Antibody Fv changes against an Aromatoleum ribbon-helix-helix protein

Target, a ribbon-helix-helix domain-containing protein from Aromatoleum: MCEYFVKADPIQYEQRTRTIRIHGVLTSIRLENMVWDILAEMAEEEHCTTNHLVVSFHDEILAHRGEVPNFASFLRITCMRHLRRKLTAAERALPNEPAPAPQLAPPRIVAVAGRS

Starting Fv: VH: DVQLQESGPSLVKPSQTLSLTCSVTGDSVGSKSWSWIRKFPGNRLEYMGFVLANGITYYNPSLKSRISITRDTSKNQYYLDLNSVTTEDTATYYCANGLGSYWGQGTLVTVSA VL: DIVLTQSPATLSVTPGNSVSLSCRASQSISNQLHWYQQKSHESPRLLIKYATTLMSGIPSRFSGSGSGTDFTLSINSVETEDFGMYFCQQSESVHLTFGGGTKLEIK

Predicted structure:
Amino acid sequence: MCEYFVKADPIQYEQRTRTIRIHGVLTSIRLENMVWDILAEMAEEEHCTTNHLVVSFHDEILAHRGEVPNFASFLRITCMRHLRRKLTAAERALPNEPAPAPQLAPPRIVAVAGRS
Amino acid sequence: DVQLQESGPSLVKPSQTLSLTCSVTGDSVGSKSWSWIRKFPGNRLEYMGFVLANGITYYNPSLKSRISITRDTSKNQYYLDLNSVTTEDTATYYCANGLGSYWGQGTLVTVSA
Amino acid sequence: DIVLTQSPATLSVTPGNSVSLSCRASQSISNQLHWYQQKSHESPRLLIKYATTLMSGIPSRFSGSGSGTDFTLSINSVETEDFGMYFCQQSESVHLTFGGGTKLEIK
Repeated sequence: MCEYFVKADPIQYEQRTRTIRIHGVLTSIRLENMVWDILAEMAEEEHCTTNHLVVSFHDEILAHRGEVPNFASFLRITCMRHLRRKLTAAERALPNEPAPAPQLAPPRIVAVAGRS
Repeated sequence: DVQLQESGPSLVKPSQTLSLTCSVTGDSVGSKSWSWIRKFPGNRLEYMGFVLANGITYYNPSLKSRISITRDTSKNQYYLDLNSVTTEDTATYYCANGLGSYWGQGTLVTVSA
Repeated sequence: DIVLTQSPATLSVTPGNSVSLSCRASQSISNQLHWYQQKSHESPRLLIKYATTLMSGIPSRFSGSGSGTDFTLSINSVETEDFGMYFCQQSESVHLTFGGGTKLEIK
């Protein structure tokens, strides 16, 4: 188990900075390559570009909370929550899995109201 | 599979509003992102605008005072309104999904007196 | 706006020969470059997304390369159905833009 995680390809956690213009303001976002890849996957599921997805998250947080603090951390957590939701859906689809206990919706502590 | 079809007038007078409808089958207008693109005489493509699943729009800055993209999720349609048209707006208009992997067949709109 | 400059404007080729079409961006767009084909009386068709990823159903004679500012669409052994317009399009900006196009025509 530890060997699997320690031998992960370093390129996955190498960070890449993208500068995205959000309403005329250049915003630099530094994320791990794996996080950018998951964001691109999420964007393709909604038939949009990664930059459209990122800007749309920013705009939703701003509309709901009036500010956008700690945006990179929000994006990382959003990717983790996305993967967790996909895993839960896949487990319910398996014919040999016992029905999972009902799961409560994740706490709505995050500023992104109205996402999906 | 996903199909898109443009509908609307083929002739519009200058100063009027050009209004087009895109009817979508095989996918949900409310859960995906959609765009309008036009092709001018001379084979130049122009991206007009984009509506995201959450309803946020991004318009071509050259059109931003004249363009509106809206949706009706109950009809599974989205719309283009382009105000104050001139003969320079004569083009073939396409609807497409946000990544450009599905396109309508296009509709020629001529702006002429 | 991110300007995409395609060259040449017109490319004449005998079927069976190979060609390369150029797209140059006015600023770095990383891999956010896509290639479309439009034949006469047809809607545009997405050939390649993200500079190098061939779309399903597109013949393997098409390939894309490049990153940053310089991008190339290559067609090995051009066939008669390949003639038409080719456009590049960038998605680095939320305002998407197209290149001016390259007309591929029979020599």

The site centres on target Glu44 to His52, a helix-loop-helix stretch, extends along the helix to Glu60, and includes the strand and loop from Thr19 to Gly24. Binder residues carry H: for heavy or L: for light, and unprefixed residues belong to the target. Numbering is sequential along each chain. All structures and outcomes here are computed, not measured. Each mutant is compared with the baseline, the best design so far.

Following H:L52H, the complex shows greatly impaired predicted binding. H:Leu52 in CDR-H2 rests against His52, and with histidine there the Fv cannot be placed reliably. A polar ring may be a poor substitute for this aliphatic contact.

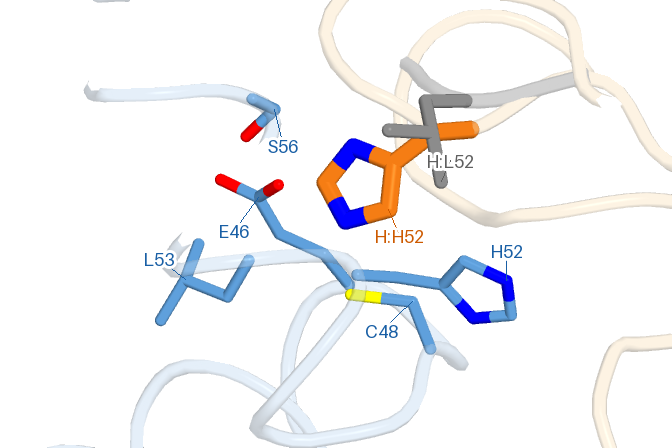
H:L52H overlaid on the earlier pose near Cys48, His52 and Ser56, with the old side chain gray, the new one orange and target residues blue. These views use one predicted model apiece and draw its polar contacts as dashes; some don't hold up in repeat predictions, and the text doesn't count them.

L:L96Y gets a predicted call of much worse. L:Leu96 in CDR-L3 also lies against His52, and the tyrosine mutant has no dependable binding mode. The larger ring plausibly crowds this spot.

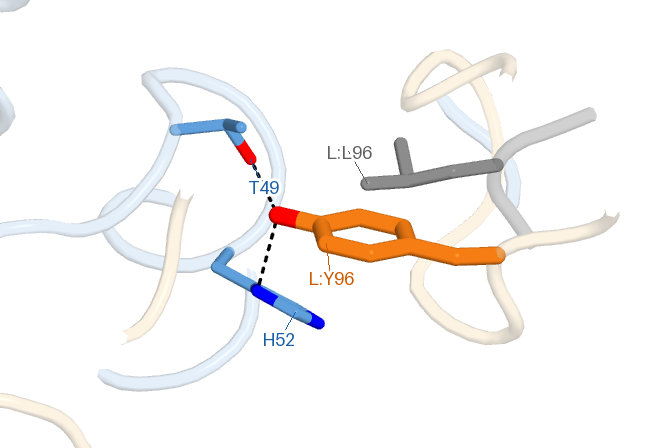
L:L96Y with target Thr49 and His52.

Here is the call for L:L96D: predicted binding is up. Aspartate replaces leucine's packing with a hydrogen bond to His52, suggesting that the imidazole prefers a small polar partner here. The heavy chain gains contacts with Glu46, Ser56 and Glu60 and gives up some with His52 and Glu44. This mutant becomes the baseline.

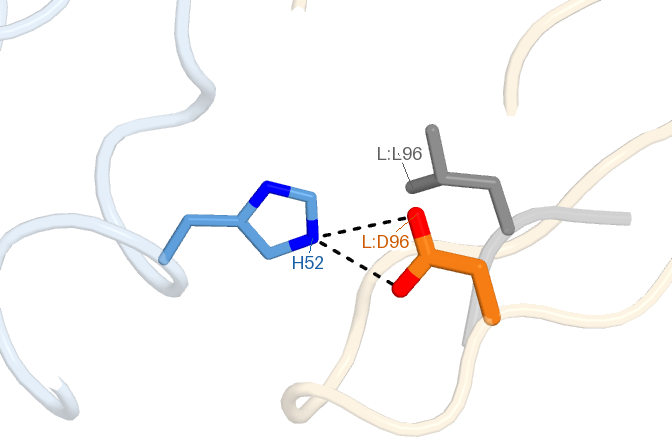
L:L96D with target His52.

For L:H34Y, the model expects binding to hold. L:His34 in CDR-L1 only grazes Thr49, whereas tyrosine sits against it. L:Ser91 gains hydrogen bonds to Thr49 and His52, but H:Ser33 loses one to the Glu46 backbone and L:Tyr50 leaves Thr49. The trades appear to cancel, and the change is not kept.

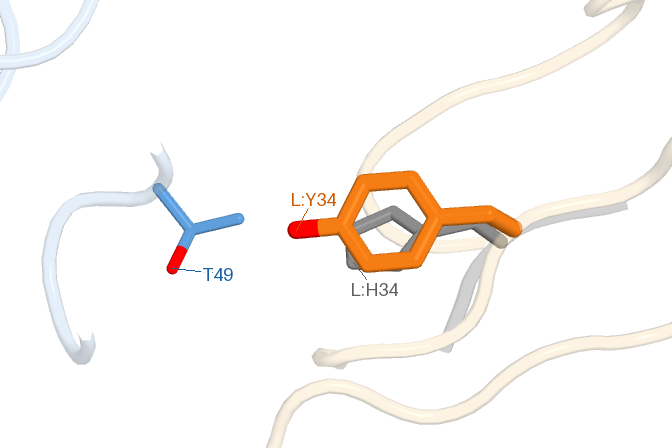
L:H34Y with target Thr49.

In summary, the predicted direction for H:K32Y is downward. In CDR-H1, lysine and tyrosine both lie along Glu45, Glu46 and His47. With that packing preserved, the likely cost is the loss of positive charge beside the glutamates.

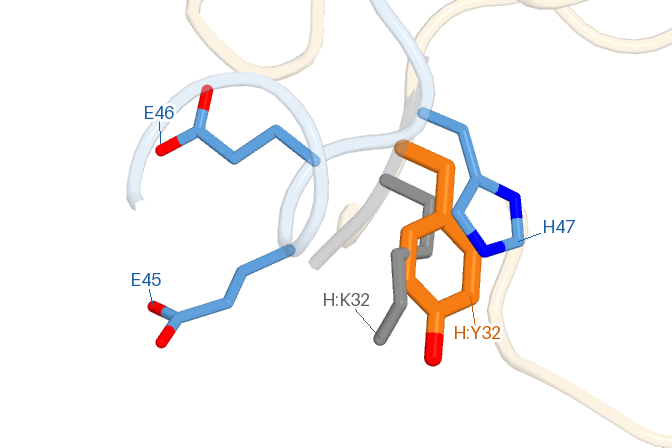
H:K32Y with target Glu45, Glu46 and His47.

Following L:E92S, modelled binding is severely impaired. In the baseline, L:Glu92 of CDR-L3 leans on Arg21 and hydrogen-bonds to its backbone, while bonding to Asn51 through both side chain and backbone. Serine is probably too short to bridge strand and helix, and no reliable complex emerges.

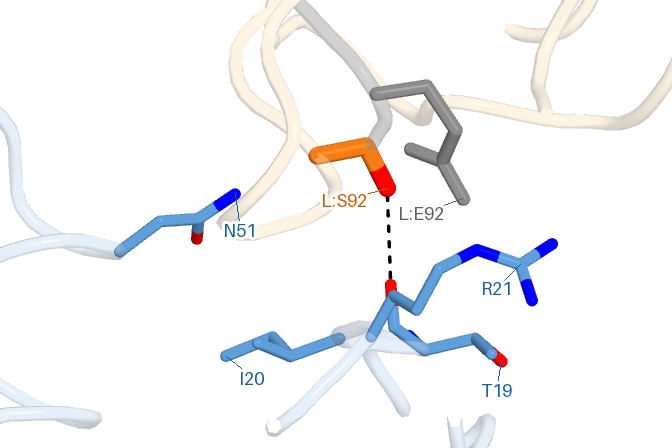
L:E92S with target Thr19, Ile20, Arg21 and Asn51.

L:Q32R gets a computed call of much worse. L:Gln32 in CDR-L1 sits against Asn51, and arginine leaves the Fv's placement uncertain. Its length, or its charge near Arg18, may be responsible.

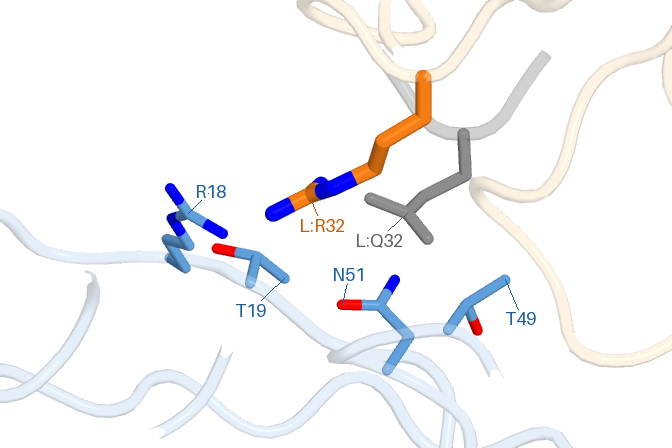
L:Q32R with target Arg18, Thr19, Thr49 and Asn51.

The call for L:E92L is that predicted binding is down. Leucine keeps the backbone hydrogen bond to Asn51 but loses glutamate's side-chain bonds and its contact with Arg21. Since it fares less badly than serine, both reach and polarity seem to matter.

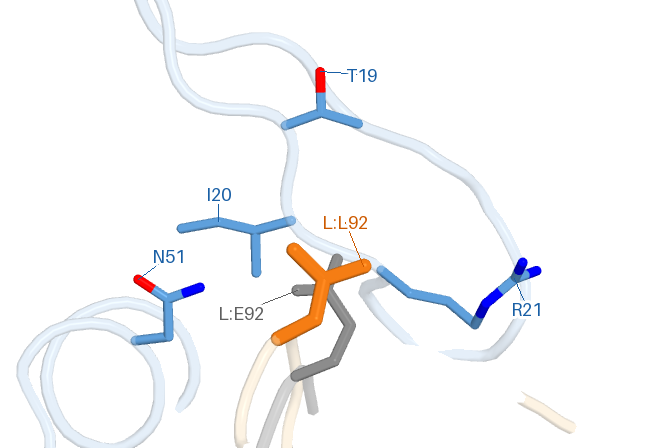
L:E92L with target Thr19, Ile20, Arg21 and Asn51.

For L:Y50R, the model expects binding to fall sharply. L:Tyr50 in CDR-L2 covers Thr49 and hydrogen-bonds to the Thr50 backbone. The mutant has no trustworthy pose, perhaps because flexible arginine cannot reproduce a flat ring with a fixed hydroxyl.

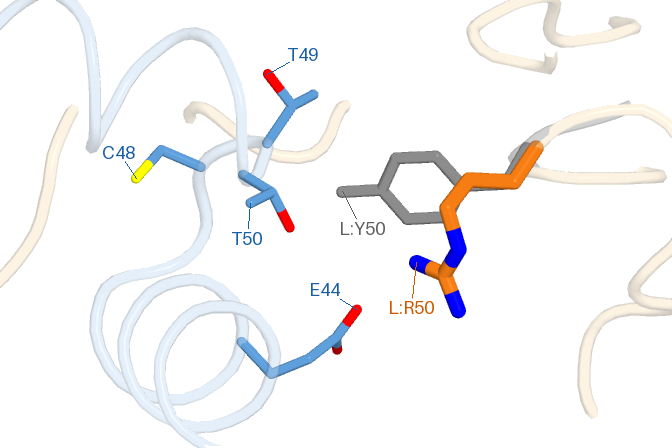
L:Y50R overlaid on the earlier pose, with target Glu44, Cys48, Thr49 and Thr50.

In summary, H:D27Y sends predicted binding steeply downward. H:Asp27 in CDR-H1 only brushes His47, yet the tyrosine mutant cannot be positioned with confidence. So slight a contact does not explain the loss.

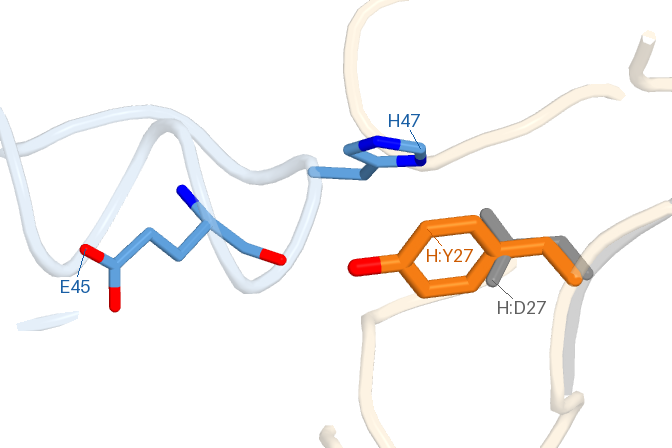
H:D27Y overlaid on the earlier pose, with target Glu45 and His47.

Following H:K32Q, the complex shows impaired predicted binding. Glutamine stays against Glu46 and His47 and adds a hydrogen bond to His47, but loses lysine's contact with Glu45. L:Ser93 also loses its backbone bond to His52. Both neutral replacements fall short, which supports a role for lysine's charge.

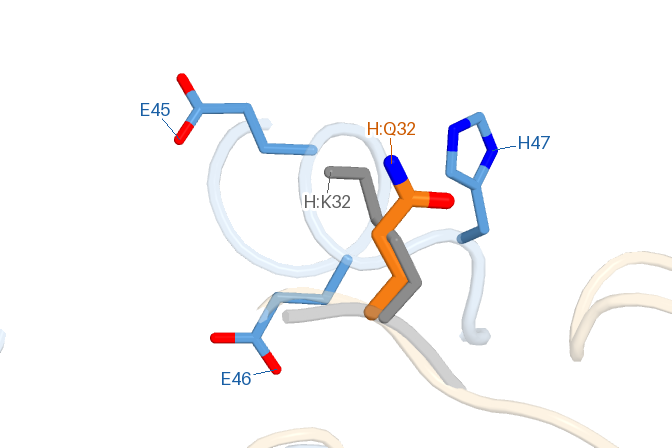
H:K32Q with target Glu45, Glu46 and His47.

L:Q27D gets a predicted call of better. L:Gln27 in CDR-L1 touches and hydrogen-bonds to Arg21, whereas aspartate hardly reaches it. L:Ser93 trades its bond with His52 for one to the Arg21 backbone, and L:Val94 meets His52. The direct contacts do not explain the gain, which may come from this rearrangement. The change joins L:L96D in the baseline.

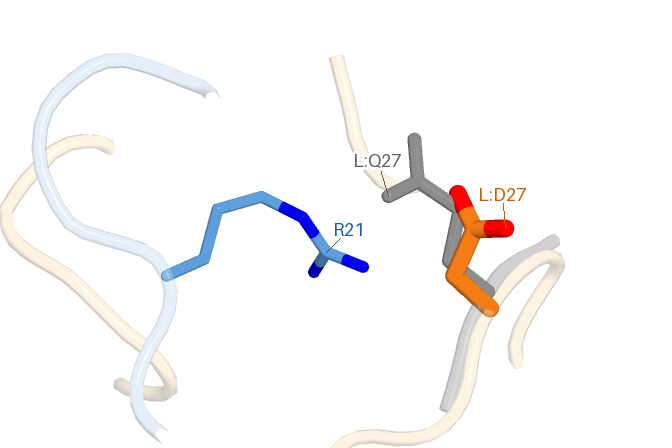
L:Q27D with target Arg21.

Here is the call for L:S93P: predicted binding is far down. L:Ser93 in CDR-L3 contacts Arg21 and bonds to its backbone, while the proline mutant finds no convincing fit. Proline removes the hydroxyl and restricts the backbone, and either could disrupt this loop's contacts.

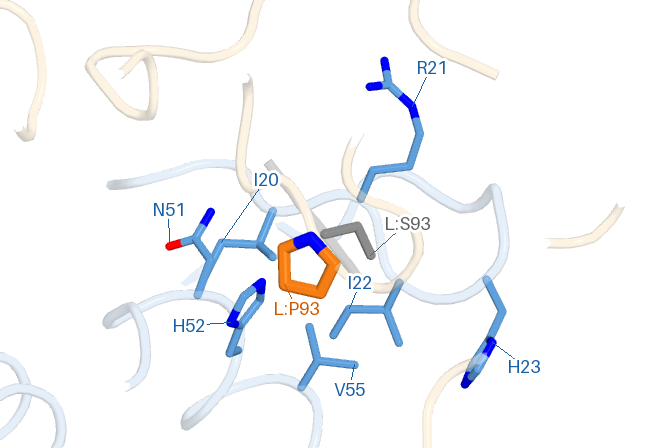
L:S93P overlaid on the earlier pose, with target Arg21, Ile22, His23 and His52.

For H:F50R, the model expects binding to fall a long way. H:Phe50 in CDR-H2 presses against His52. Arginine keeps that contact and adds a hydrogen bond, but L:Ser93 loses Arg21 and L:Val94 loses His52. The new bond probably cannot repay placing a long, charged side chain in this crowded area.

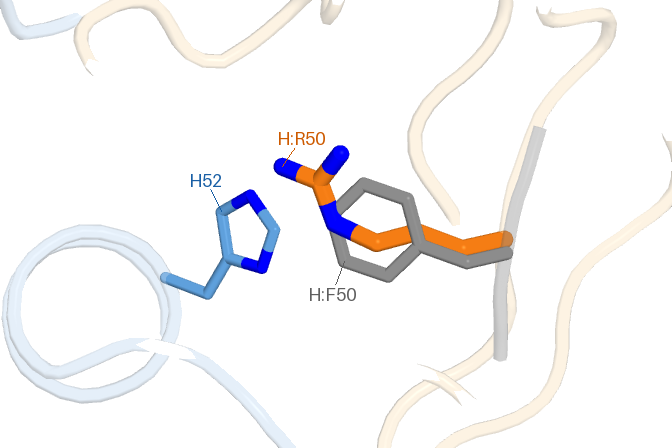
H:F50R with target His52.

In summary, the predicted direction for L:S93D is upward. Where serine engages only Arg21, aspartate lies against Arg21 and Ile22, hydrogen-bonds to the backbone of His23 and Gly24, and bonds to His52 through its own backbone. A carboxylate suits backbone amides in a loop, which likely explains the gain. The L:Ser28 backbone also picks up a bond to Arg21. The change enters the baseline.

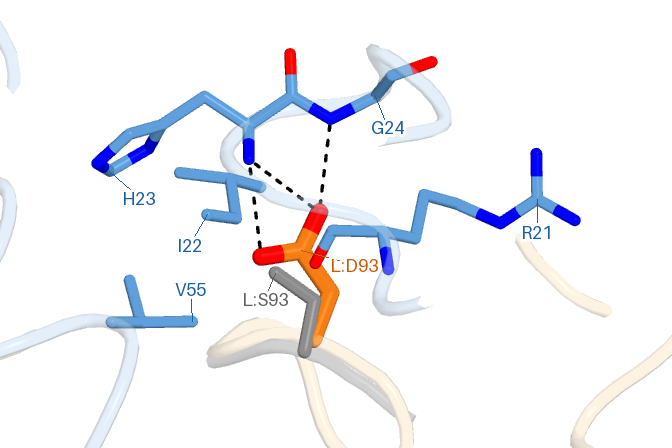
L:S93D, with the old binder overlaid on the new pose beside target Arg21, Ile22, His23 and Gly24.

Following L:D27P, predicted binding is essentially unchanged. Proline makes fuller contact with Arg21 than aspartate does, while L:Ser28 loses its bond to that residue. Negative charge therefore seems unnecessary here. The baseline keeps aspartate.

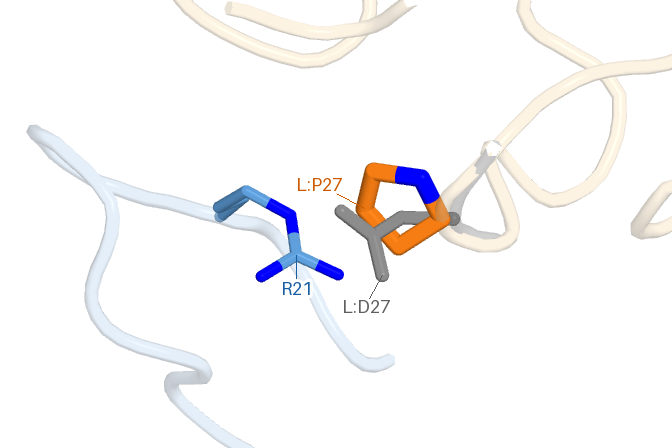
L:D27P with target Arg21.

The best design carries L:Q27D, L:S93D and L:L96D. Its predicted binding is far better than that of the starting Fv, and its interface is modelled with confidence.

Final Fv: VH: DVQLQESGPSLVKPSQTLSLTCSVTGDSVGSKSWSWIRKFPGNRLEYMGFVLANGITYYNPSLKSRISITRDTSKNQYYLDLNSVTTEDTATYYCANGLGSYWGQGTLVTVSA VL: DIVLTQSPATLSVTPGNSVSLSCRASDSISNQLHWYQQKSHESPRLLIKYATTLMSGIPSRFSGSGSGTDFTLSINSVETEDFGMYFCQQSEDVHDTFGGGTKLEIK

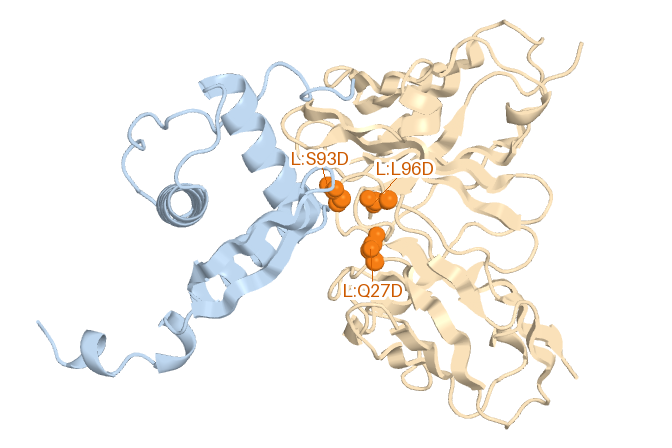
The final complex, with the target pale blue, the binder pale orange and side chains that differ from the start as orange spheres.

The predictions favor a binder that holds Glu46 and His47 through backbone hydrogen bonds from H:Ser33, H:Gly98 and H:Leu99, with lysines beside the acidic patch: H:Lys32 along Glu45 and Glu46, and L:Lys49 paired with Glu44. Of these positions, only H:32 is probed by a mutant. In CDR-L3 they favor well-placed carboxylates: glutamate at L:92 to span Arg21 and Asn51, aspartate at L:93 for the His23 and Gly24 backbone, and aspartate at L:96 for His52. They also favor keeping the rings of H:Phe50 on His52 and L:Tyr50 on Thr49. At L:27, aspartate and proline serve about equally.

The predictions disfavor arginine at H:50, L:32 or L:50, tyrosine at L:96 or H:27, histidine at H:52, proline at L:93, and neutral replacements for H:Lys32 or L:Glu92. An added hydrogen bond does not by itself improve predicted binding, and seems to help most when the side chain's size and charge also suit its surroundings.